# Editing a nanobody against an ArsR-family regulator

The target is an ArsR-family DNA-binding transcriptional regulator from Verrucomicrobiales, possibly just one domain of it.

Target sequence: MPKKKNPEPKPVLSDTALELIALRFRALSEPMRLKLLNLLMQQEHTVGQLVEASGSGQANVSKHLAVLRESGMIGMRKEGLSTWCYIADPVVNELCEMMCRRLREEMEAKARALAFDPKI

Starting nanobody, numbered sequentially along the chain: QVQLVESGGGLVQAGGSLRLSCAASGRPSSLLVYGWFRQAPGKEREIVGAILWYQGTTYYADSVRGRVTISRDYAQNTVYLQMNSLKPEDTAVYYCAASERPRRNWKTDEGAYDYWGQGTQVTVSS

In silico complex, binder last:
């Protein structure tokens, strides 16, 4: 009896998977967290460096870092007395570039639409 | 397995130009930073420049600033090193390197890079 190759149906995302996905999107929906991620996309930073570079207070930065860590977006490691933060999931970098590219395209299109033709 | 393959090396006259390519395969989406390094005979390997894959941010060593450009092609998972106004002192084996994260020393330290190509020879004749 010959075996047939049927394509497997794509699995429906479980409620647990949907909850994890939503957590990641919520982590990205805050300007301060986007600022911290933008700094970390350039290189790893200590918590102290992020406090200094963000212009926010340590308690606020620590709160937002905890949200990013809980969502799996960043990791942390201790080296001596410093805690180093880094991007743990490269999807962050990819999403940010995709969104930034789209925004640039939209702004350029709006600028062209508002410009008068400089022809005499 | 992540693999990096350089190409485009060769012989060129002083003042000429050359473009090196670094094709990434395996799990290239995990690579966040690429570096170009070179090693001349009898010298330590040194950085030429680097690029953050998604952001496009570039860094160039002072010895080559203004003469090289690093760019990337998302569809081909390839990074390029365009070298212009080549000098005999640019003669070296050029290496592509990559890492899954931009560590604190990604602009200067070869230790910041986990994956390395085999290198391609560039020879600039006077």

All structures, and all verdicts on whether binding rises, falls or holds, come from computation rather than measurement.

## R101→I

Problem: In the binder's CDR3, R101 rests on target Y86, close to the like charge of target R77. What happens if isoleucine removes that possible repulsion?

Solution: The swap is predicted to diminish binding sharply, and the mutant cannot be placed reliably on the target. Arginine's reach and its fit against the aromatic ring may outweigh any repulsion.

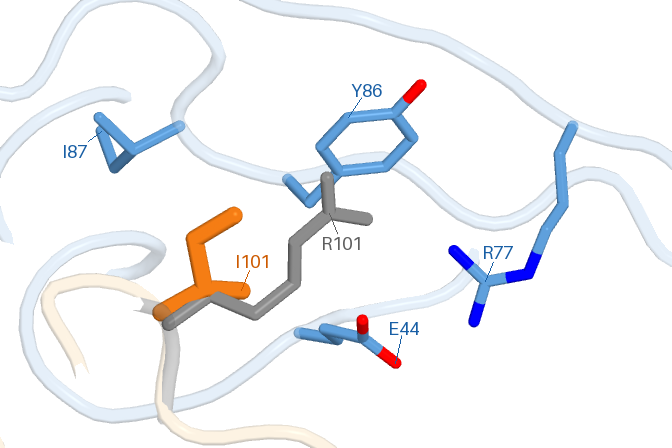
R101→I near target E44, R77, Y86 and I87, with the old side chain gray, the new one orange and target residues blue. Only one of the repeated predictions is pictured each time, with dashes for its possible hydrogen bonds; the discussion ignores those that don't recur across predictions.

## R103→I

Problem: Binder R103, also in CDR3, lies against target E44 without forming a salt bridge. Can isoleucine do the same job?

Solution: This mutant is computed to be highly unfavorable, and its position on the target is uncertain. One modest contact hardly explains so large a loss, though arginine may support the loop's shape or complement the acidic surface.

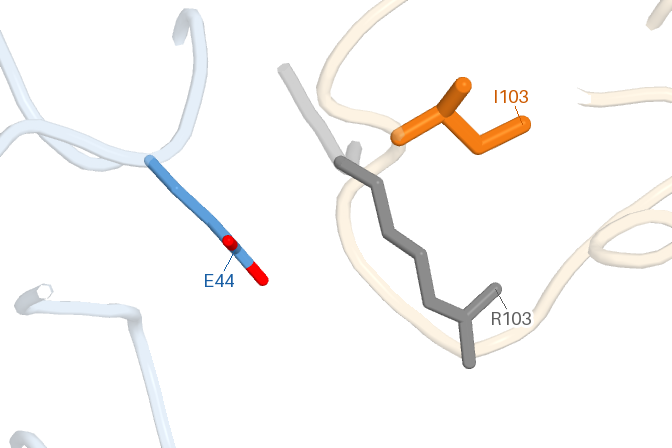
R103→I beside target E44.

## Y54→W

Problem: In CDR2, binder Y54 leans on N93 and E94 in a target helix. How does the larger ring of tryptophan fare?

Solution: It is predicted to boost binding, and the mutant becomes the running best. W54 sits a turn farther along the helix, on target E97. CDR1 now engages: binder R27 forms a salt bridge with target E94, S29 packs against the same residue, and S30 makes a backbone hydrogen bond to target N93. Binder L52, Q55 and W106 lose contacts around target M41 and Q42. The benefit probably comes from this wider rearrangement as well as from the ring itself.

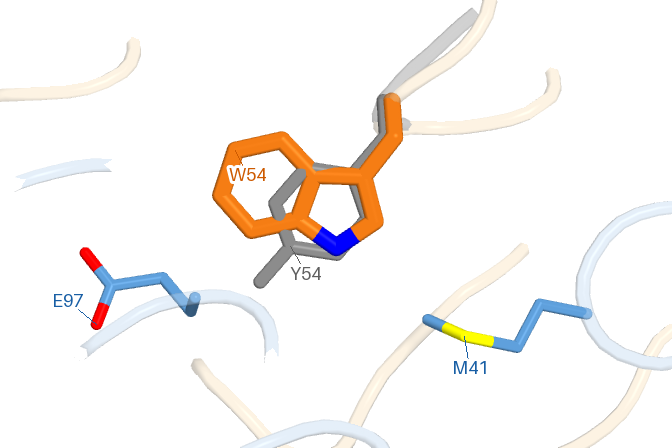
Y54→W with target M41 and E97, the old binder laid onto the new pose.

## P102→V

Problem: Binder P102 in CDR3 touches target M41, Q42 and Q43, and its backbone hydrogen-bonds to that of target E44. What does valine do here?

Solution: Valine is computed to be favorable and joins W54 in the running best. It keeps the backbone bond and the packing on target Q42 and Q43, but leaves M41. No added contact accounts for the gain; perhaps the loop settles more comfortably without proline's rigid ring.

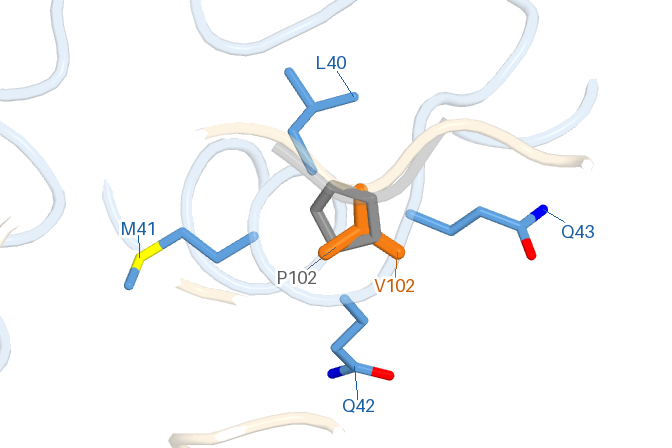
P102→V with target L40, M41, Q42 and Q43.

## R101→L and R103→K

Problem: In the running best, binder R101 also forms a salt bridge with target E44, while R103 only grazes target Q43 and E44. What follows from leucine at the first position and lysine at the second?

Solution: The pair is predicted to be severely damaging, leaving no dependable model of the complex. Leucine cannot form the salt bridge, a plausible cause, but both positions have already proved sensitive and the blame cannot be divided.

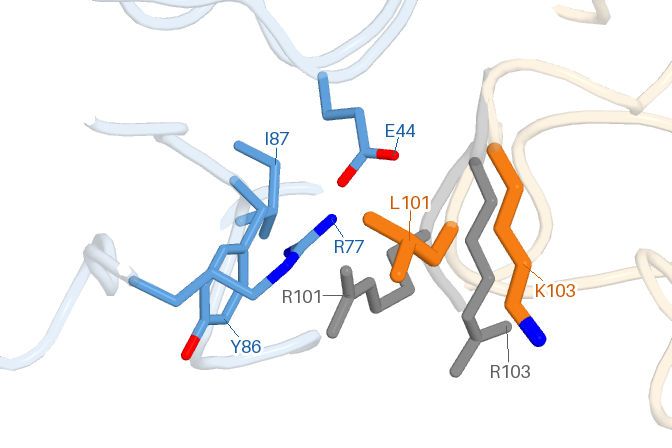
R101→L and R103→K with target E44, R77, Y86 and I87.

## L52→F and R103→H

Problem: Binder L52 in CDR2 just brushes target Q42, and R103 is equally marginal at target Q43 and E44. Does it matter if both become rings?

Solution: Binding is predicted to diminish greatly. F52 and H103 make the same faint contacts, while binder S29 comes off target E94 and Q55 comes off target Q42. Either swap might disturb the neighboring loops, so light contact need not mean freedom to change.

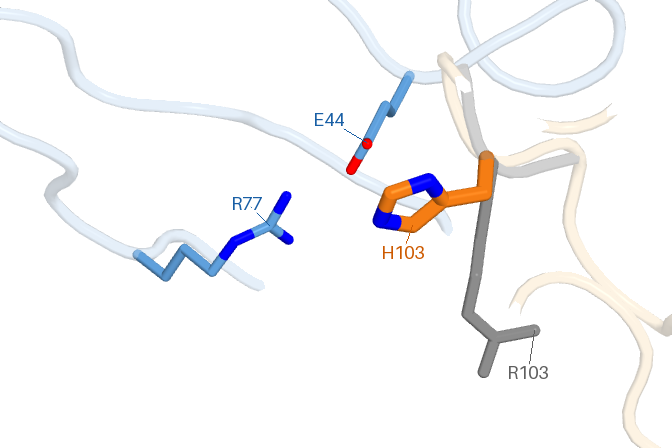
R103→H with target E44 and R77.

## Q55→L and V102→L

Problem: Binder Q55 in CDR2 packs against target Q42. V102 meets target Q42 and Q43 and holds the backbone bond to E44. How do two leucines compare?

Solution: Together they are computed to be very unfavorable, and no convincing binding arrangement emerges. Leucine could crowd the backbone pairing at 102 or be too nonpolar at 55; this mutant cannot distinguish the two.

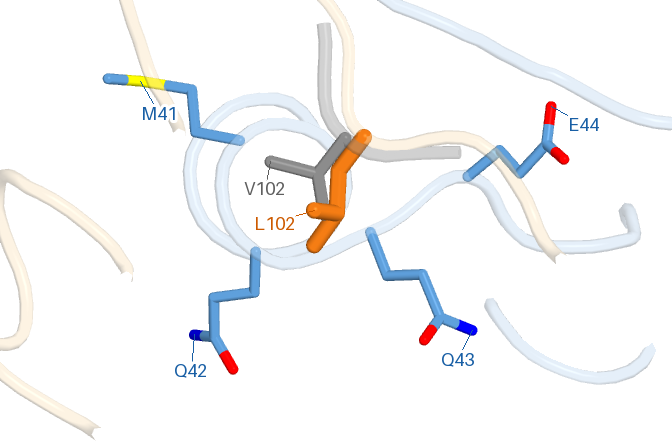
V102→L with target M41, Q42, Q43 and E44, the mutant laid onto the earlier design's pose.

## Q55→H

Problem: Suppose only binder Q55 changes, offering target Q42 a polar ring in place of an amide. What is the effect?

Solution: Histidine is predicted to be tolerated, with no clear gain, so Q55 stays. H55 both packs on and hydrogen-bonds to target Q42. The binder shifts, bringing L32 onto target I87 and P90 and L52 onto target Q42, but R27, S29 and S30 release target E94 and N93. The gains and losses seem to cancel.

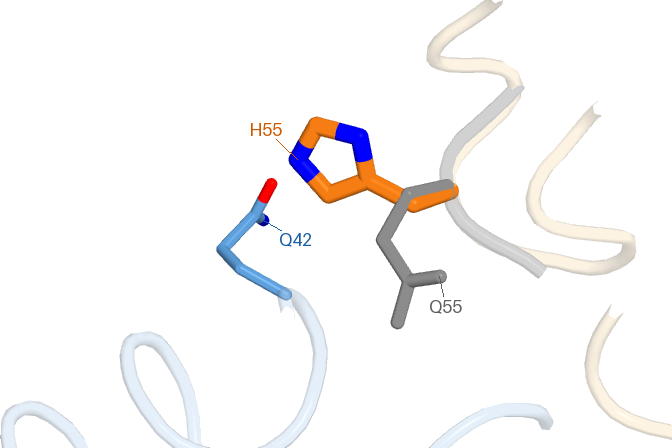
Q55→H beside target Q42, the old binder laid onto the new pose.

## L52→I

Problem: Binder L52 has only glancing contact with target Q42. Does its isomer, isoleucine, change anything?

Solution: The swap is computed to be about neutral and is not kept. I52 skims target M41 and Q42, and binder Q55 gains a hydrogen bond to target Q42. A hydrophobic residue of equal size probably fills this peripheral spot equally well.

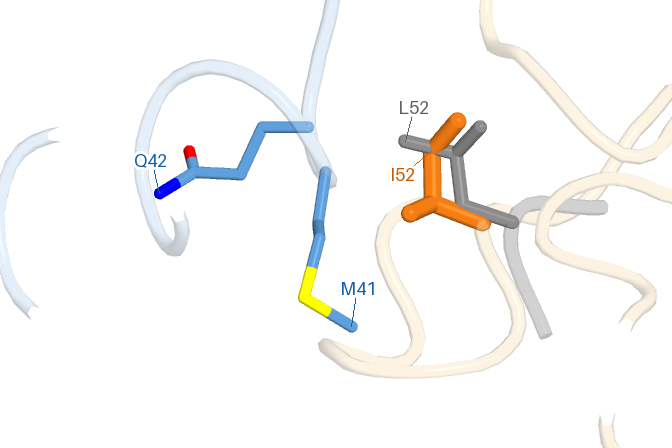
L52→I with target M41 and Q42.

## R104→L

Problem: Binder R104 in CDR3 forms salt bridges with target E44 and E79, makes a backbone hydrogen bond to E44, and packs on Q43, E44 and W84. The positive target R77 is close by. Can leucine take its place?

Solution: A steep drop in binding is predicted. L104 scarcely reaches target Q43 and E44, and the binder moves. Its L32 finds target I87 and P90 and its W54 finds target N93, while R27, S29 and S30 lose their contacts. Arginine appears to be an anchor, pairing with two acids while lying against an aromatic ring, a combination leucine cannot supply.

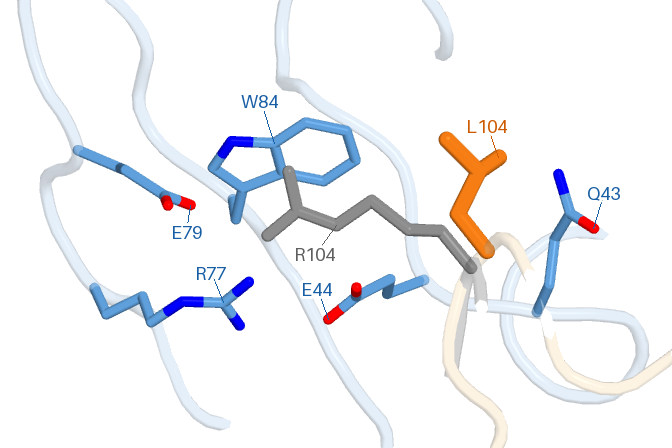
R104→L with target Q43, E44, R77, E79 and W84.

## S29→A and E100→S

Problem: In CDR1, binder S29 sits against target E94 and E97. In CDR3, binder E100 rests on target P90 and makes a backbone hydrogen bond to N93. What comes of trimming both side chains?

Solution: The pair is predicted to be advantageous, and both swaps enter the running best. A29 and S100 make the same contacts as their predecessors, so the contacts do not explain the improvement. Removing a negative charge near an acidic helix may help, as may alanine's lower cost of burial, but neither swap is tested alone.

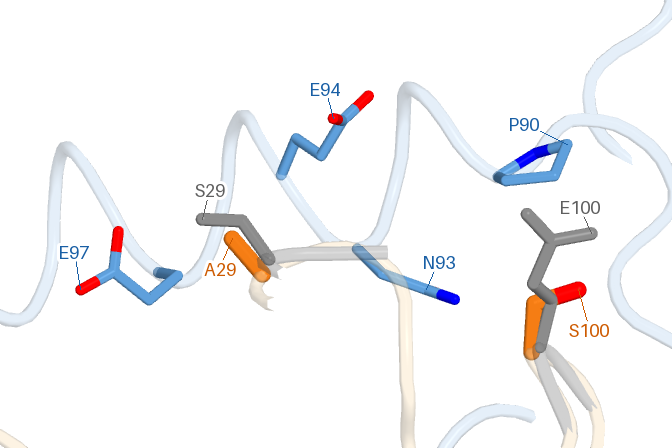
S29→A and E100→S with target P90, N93, E94 and E97.

## L32→G and R101→K

Problem: Binder L32 in CDR1 touches target M41 and N93, while R101 pairs with target E44 and lies on Y86. What if the first loses its side chain and the second keeps its charge as lysine?

Solution: The computed result is strongly unfavorable, with no trustworthy placement of the binder. Glycine removes hydrophobic packing and may loosen CDR1, and lysine lacks arginine's flat guanidinium group. Either could be responsible.

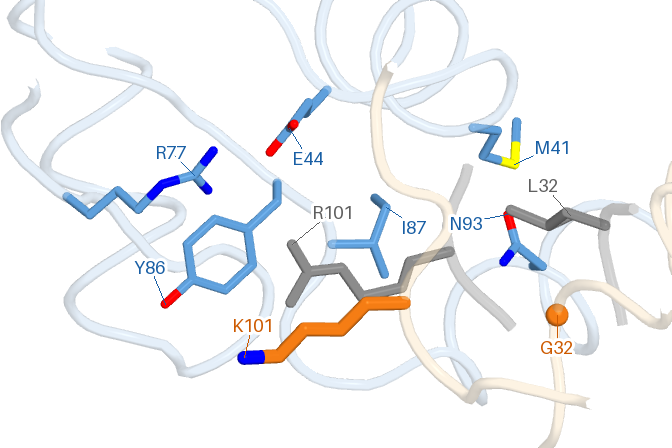
L32→G and R101→K with target M41, E44, R77, Y86, I87 and N93.

## S100→D and R104→P

Problem: Binder S100 contacts target P90 and N93, and R104 engages target E44, E79 and W84. How do aspartate and proline perform in their places?

Solution: This mutant is predicted to be heavily damaging. D100 has no stable contact, P104 retains only target W84, and binder A29 leaves target E97. Losing the R104 salt bridges could suffice, given the leucine result, so aspartate's share is unknown.

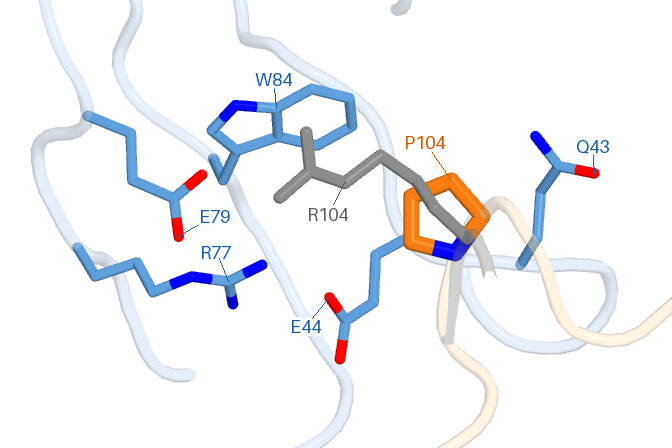
R104→P with target Q43, E44, R77, E79 and W84.

## R27→T and L52→I

Problem: Binder R27 in CDR1 forms a salt bridge with target E94, and L52 lightly touches target Q42. What do threonine and isoleucine do together?

Solution: They are predicted to diminish binding substantially. T27 hardly reaches target E94, while I52 brushes Q42 as leucine did. Since L52→I alone was neutral in an earlier design, the likelier cause is the salt bridge, lost here with no new contact to compensate.

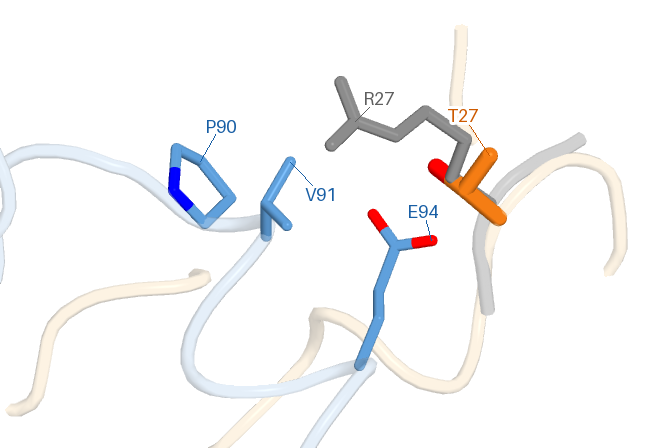
R27→T with target P90, V91 and E94.

## L32→F

Problem: Binder L32 fits against target M41 and N93. What does a larger hydrophobic side chain bring?

Solution: Phenylalanine is computed to be very unfavorable. F32 lies on target I87 and P90 instead. Binder W54 gains target N93 and E94, and R103 gains target E44, but the R27 salt bridge breaks and A29 leaves target E94 and E97. The bulkier ring probably pushes CDR1 out of its seat on the helix.

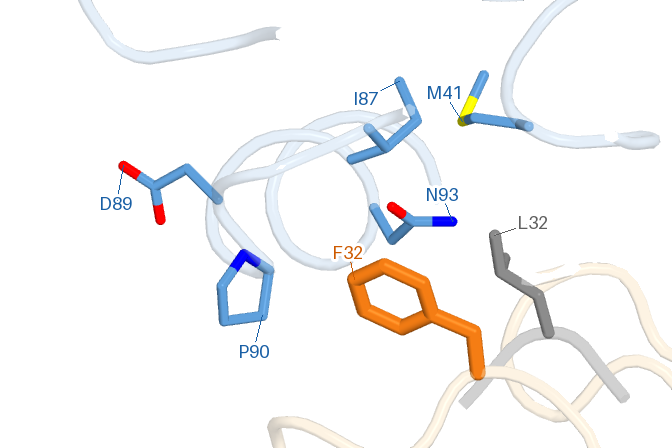
L32→F with target M41, I87, D89, P90 and N93.

## R101→H

Problem: Binder R101 links target E44 and Y86 while sitting near R77. Can histidine, polar and aromatic, stand in?

Solution: The prediction is a severe loss of binding, with no well-defined complex. Histidine is shorter and mostly uncharged, so it probably cannot reach the acid while covering the ring. Like isoleucine, it suggests that relieving the repulsion is not worth giving up arginine.

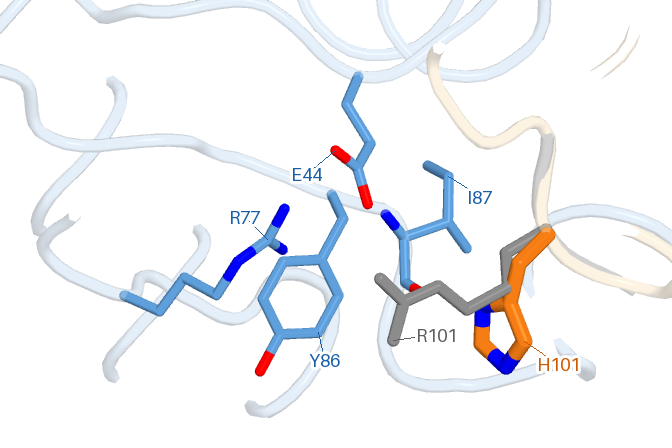
R101→H with target E44, R77, Y86 and I87.

## What this target wants

The best design overall carries S29→A, Y54→W, E100→S and P102→V. It is predicted to bind far better than the starting nanobody, with moderate confidence in the modelled interface.

Final sequence: QVQLVESGGGLVQAGGSLRLSCAASGRPASLLVYGWFRQAPGKEREIVGAILWWQGTTYYADSVRGRVTISRDYAQNTVYLQMNSLKPEDTAVYYCAASSRVRRNWKTDEGAYDYWGQGTQVTVSS

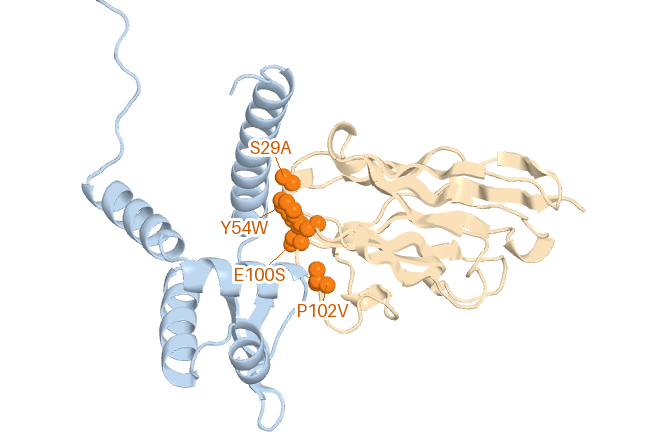
The final complex, with the target pale blue, the binder pale orange and side chains that differ from the start as orange spheres.

The predictions favor a binder that holds two patches. At the first, CDR3 needs arginine at 101 and 104 to pair with target E44 and E79 and lie against Y86 and W84, despite the nearby R77. Valine at 102 suits the backbone pairing with target E44, and R103 is best kept even though it touches little.

At the second patch, the target helix from P90 to E97, the predictions favor arginine at binder position 27 for target E94, tryptophan at 54 for target E97, and leucine at 32 against target M41 and N93. Small residues at 29 and 100 are favored as a pair. There is some latitude around target Q42, where binder position 52 accepts leucine or isoleucine and 55 accepts glutamine or histidine.

The changes to avoid are replacing these arginines and enlarging L32 to phenylalanine. New contacts are no guarantee of better predicted binding when they come at the expense of the salt bridges.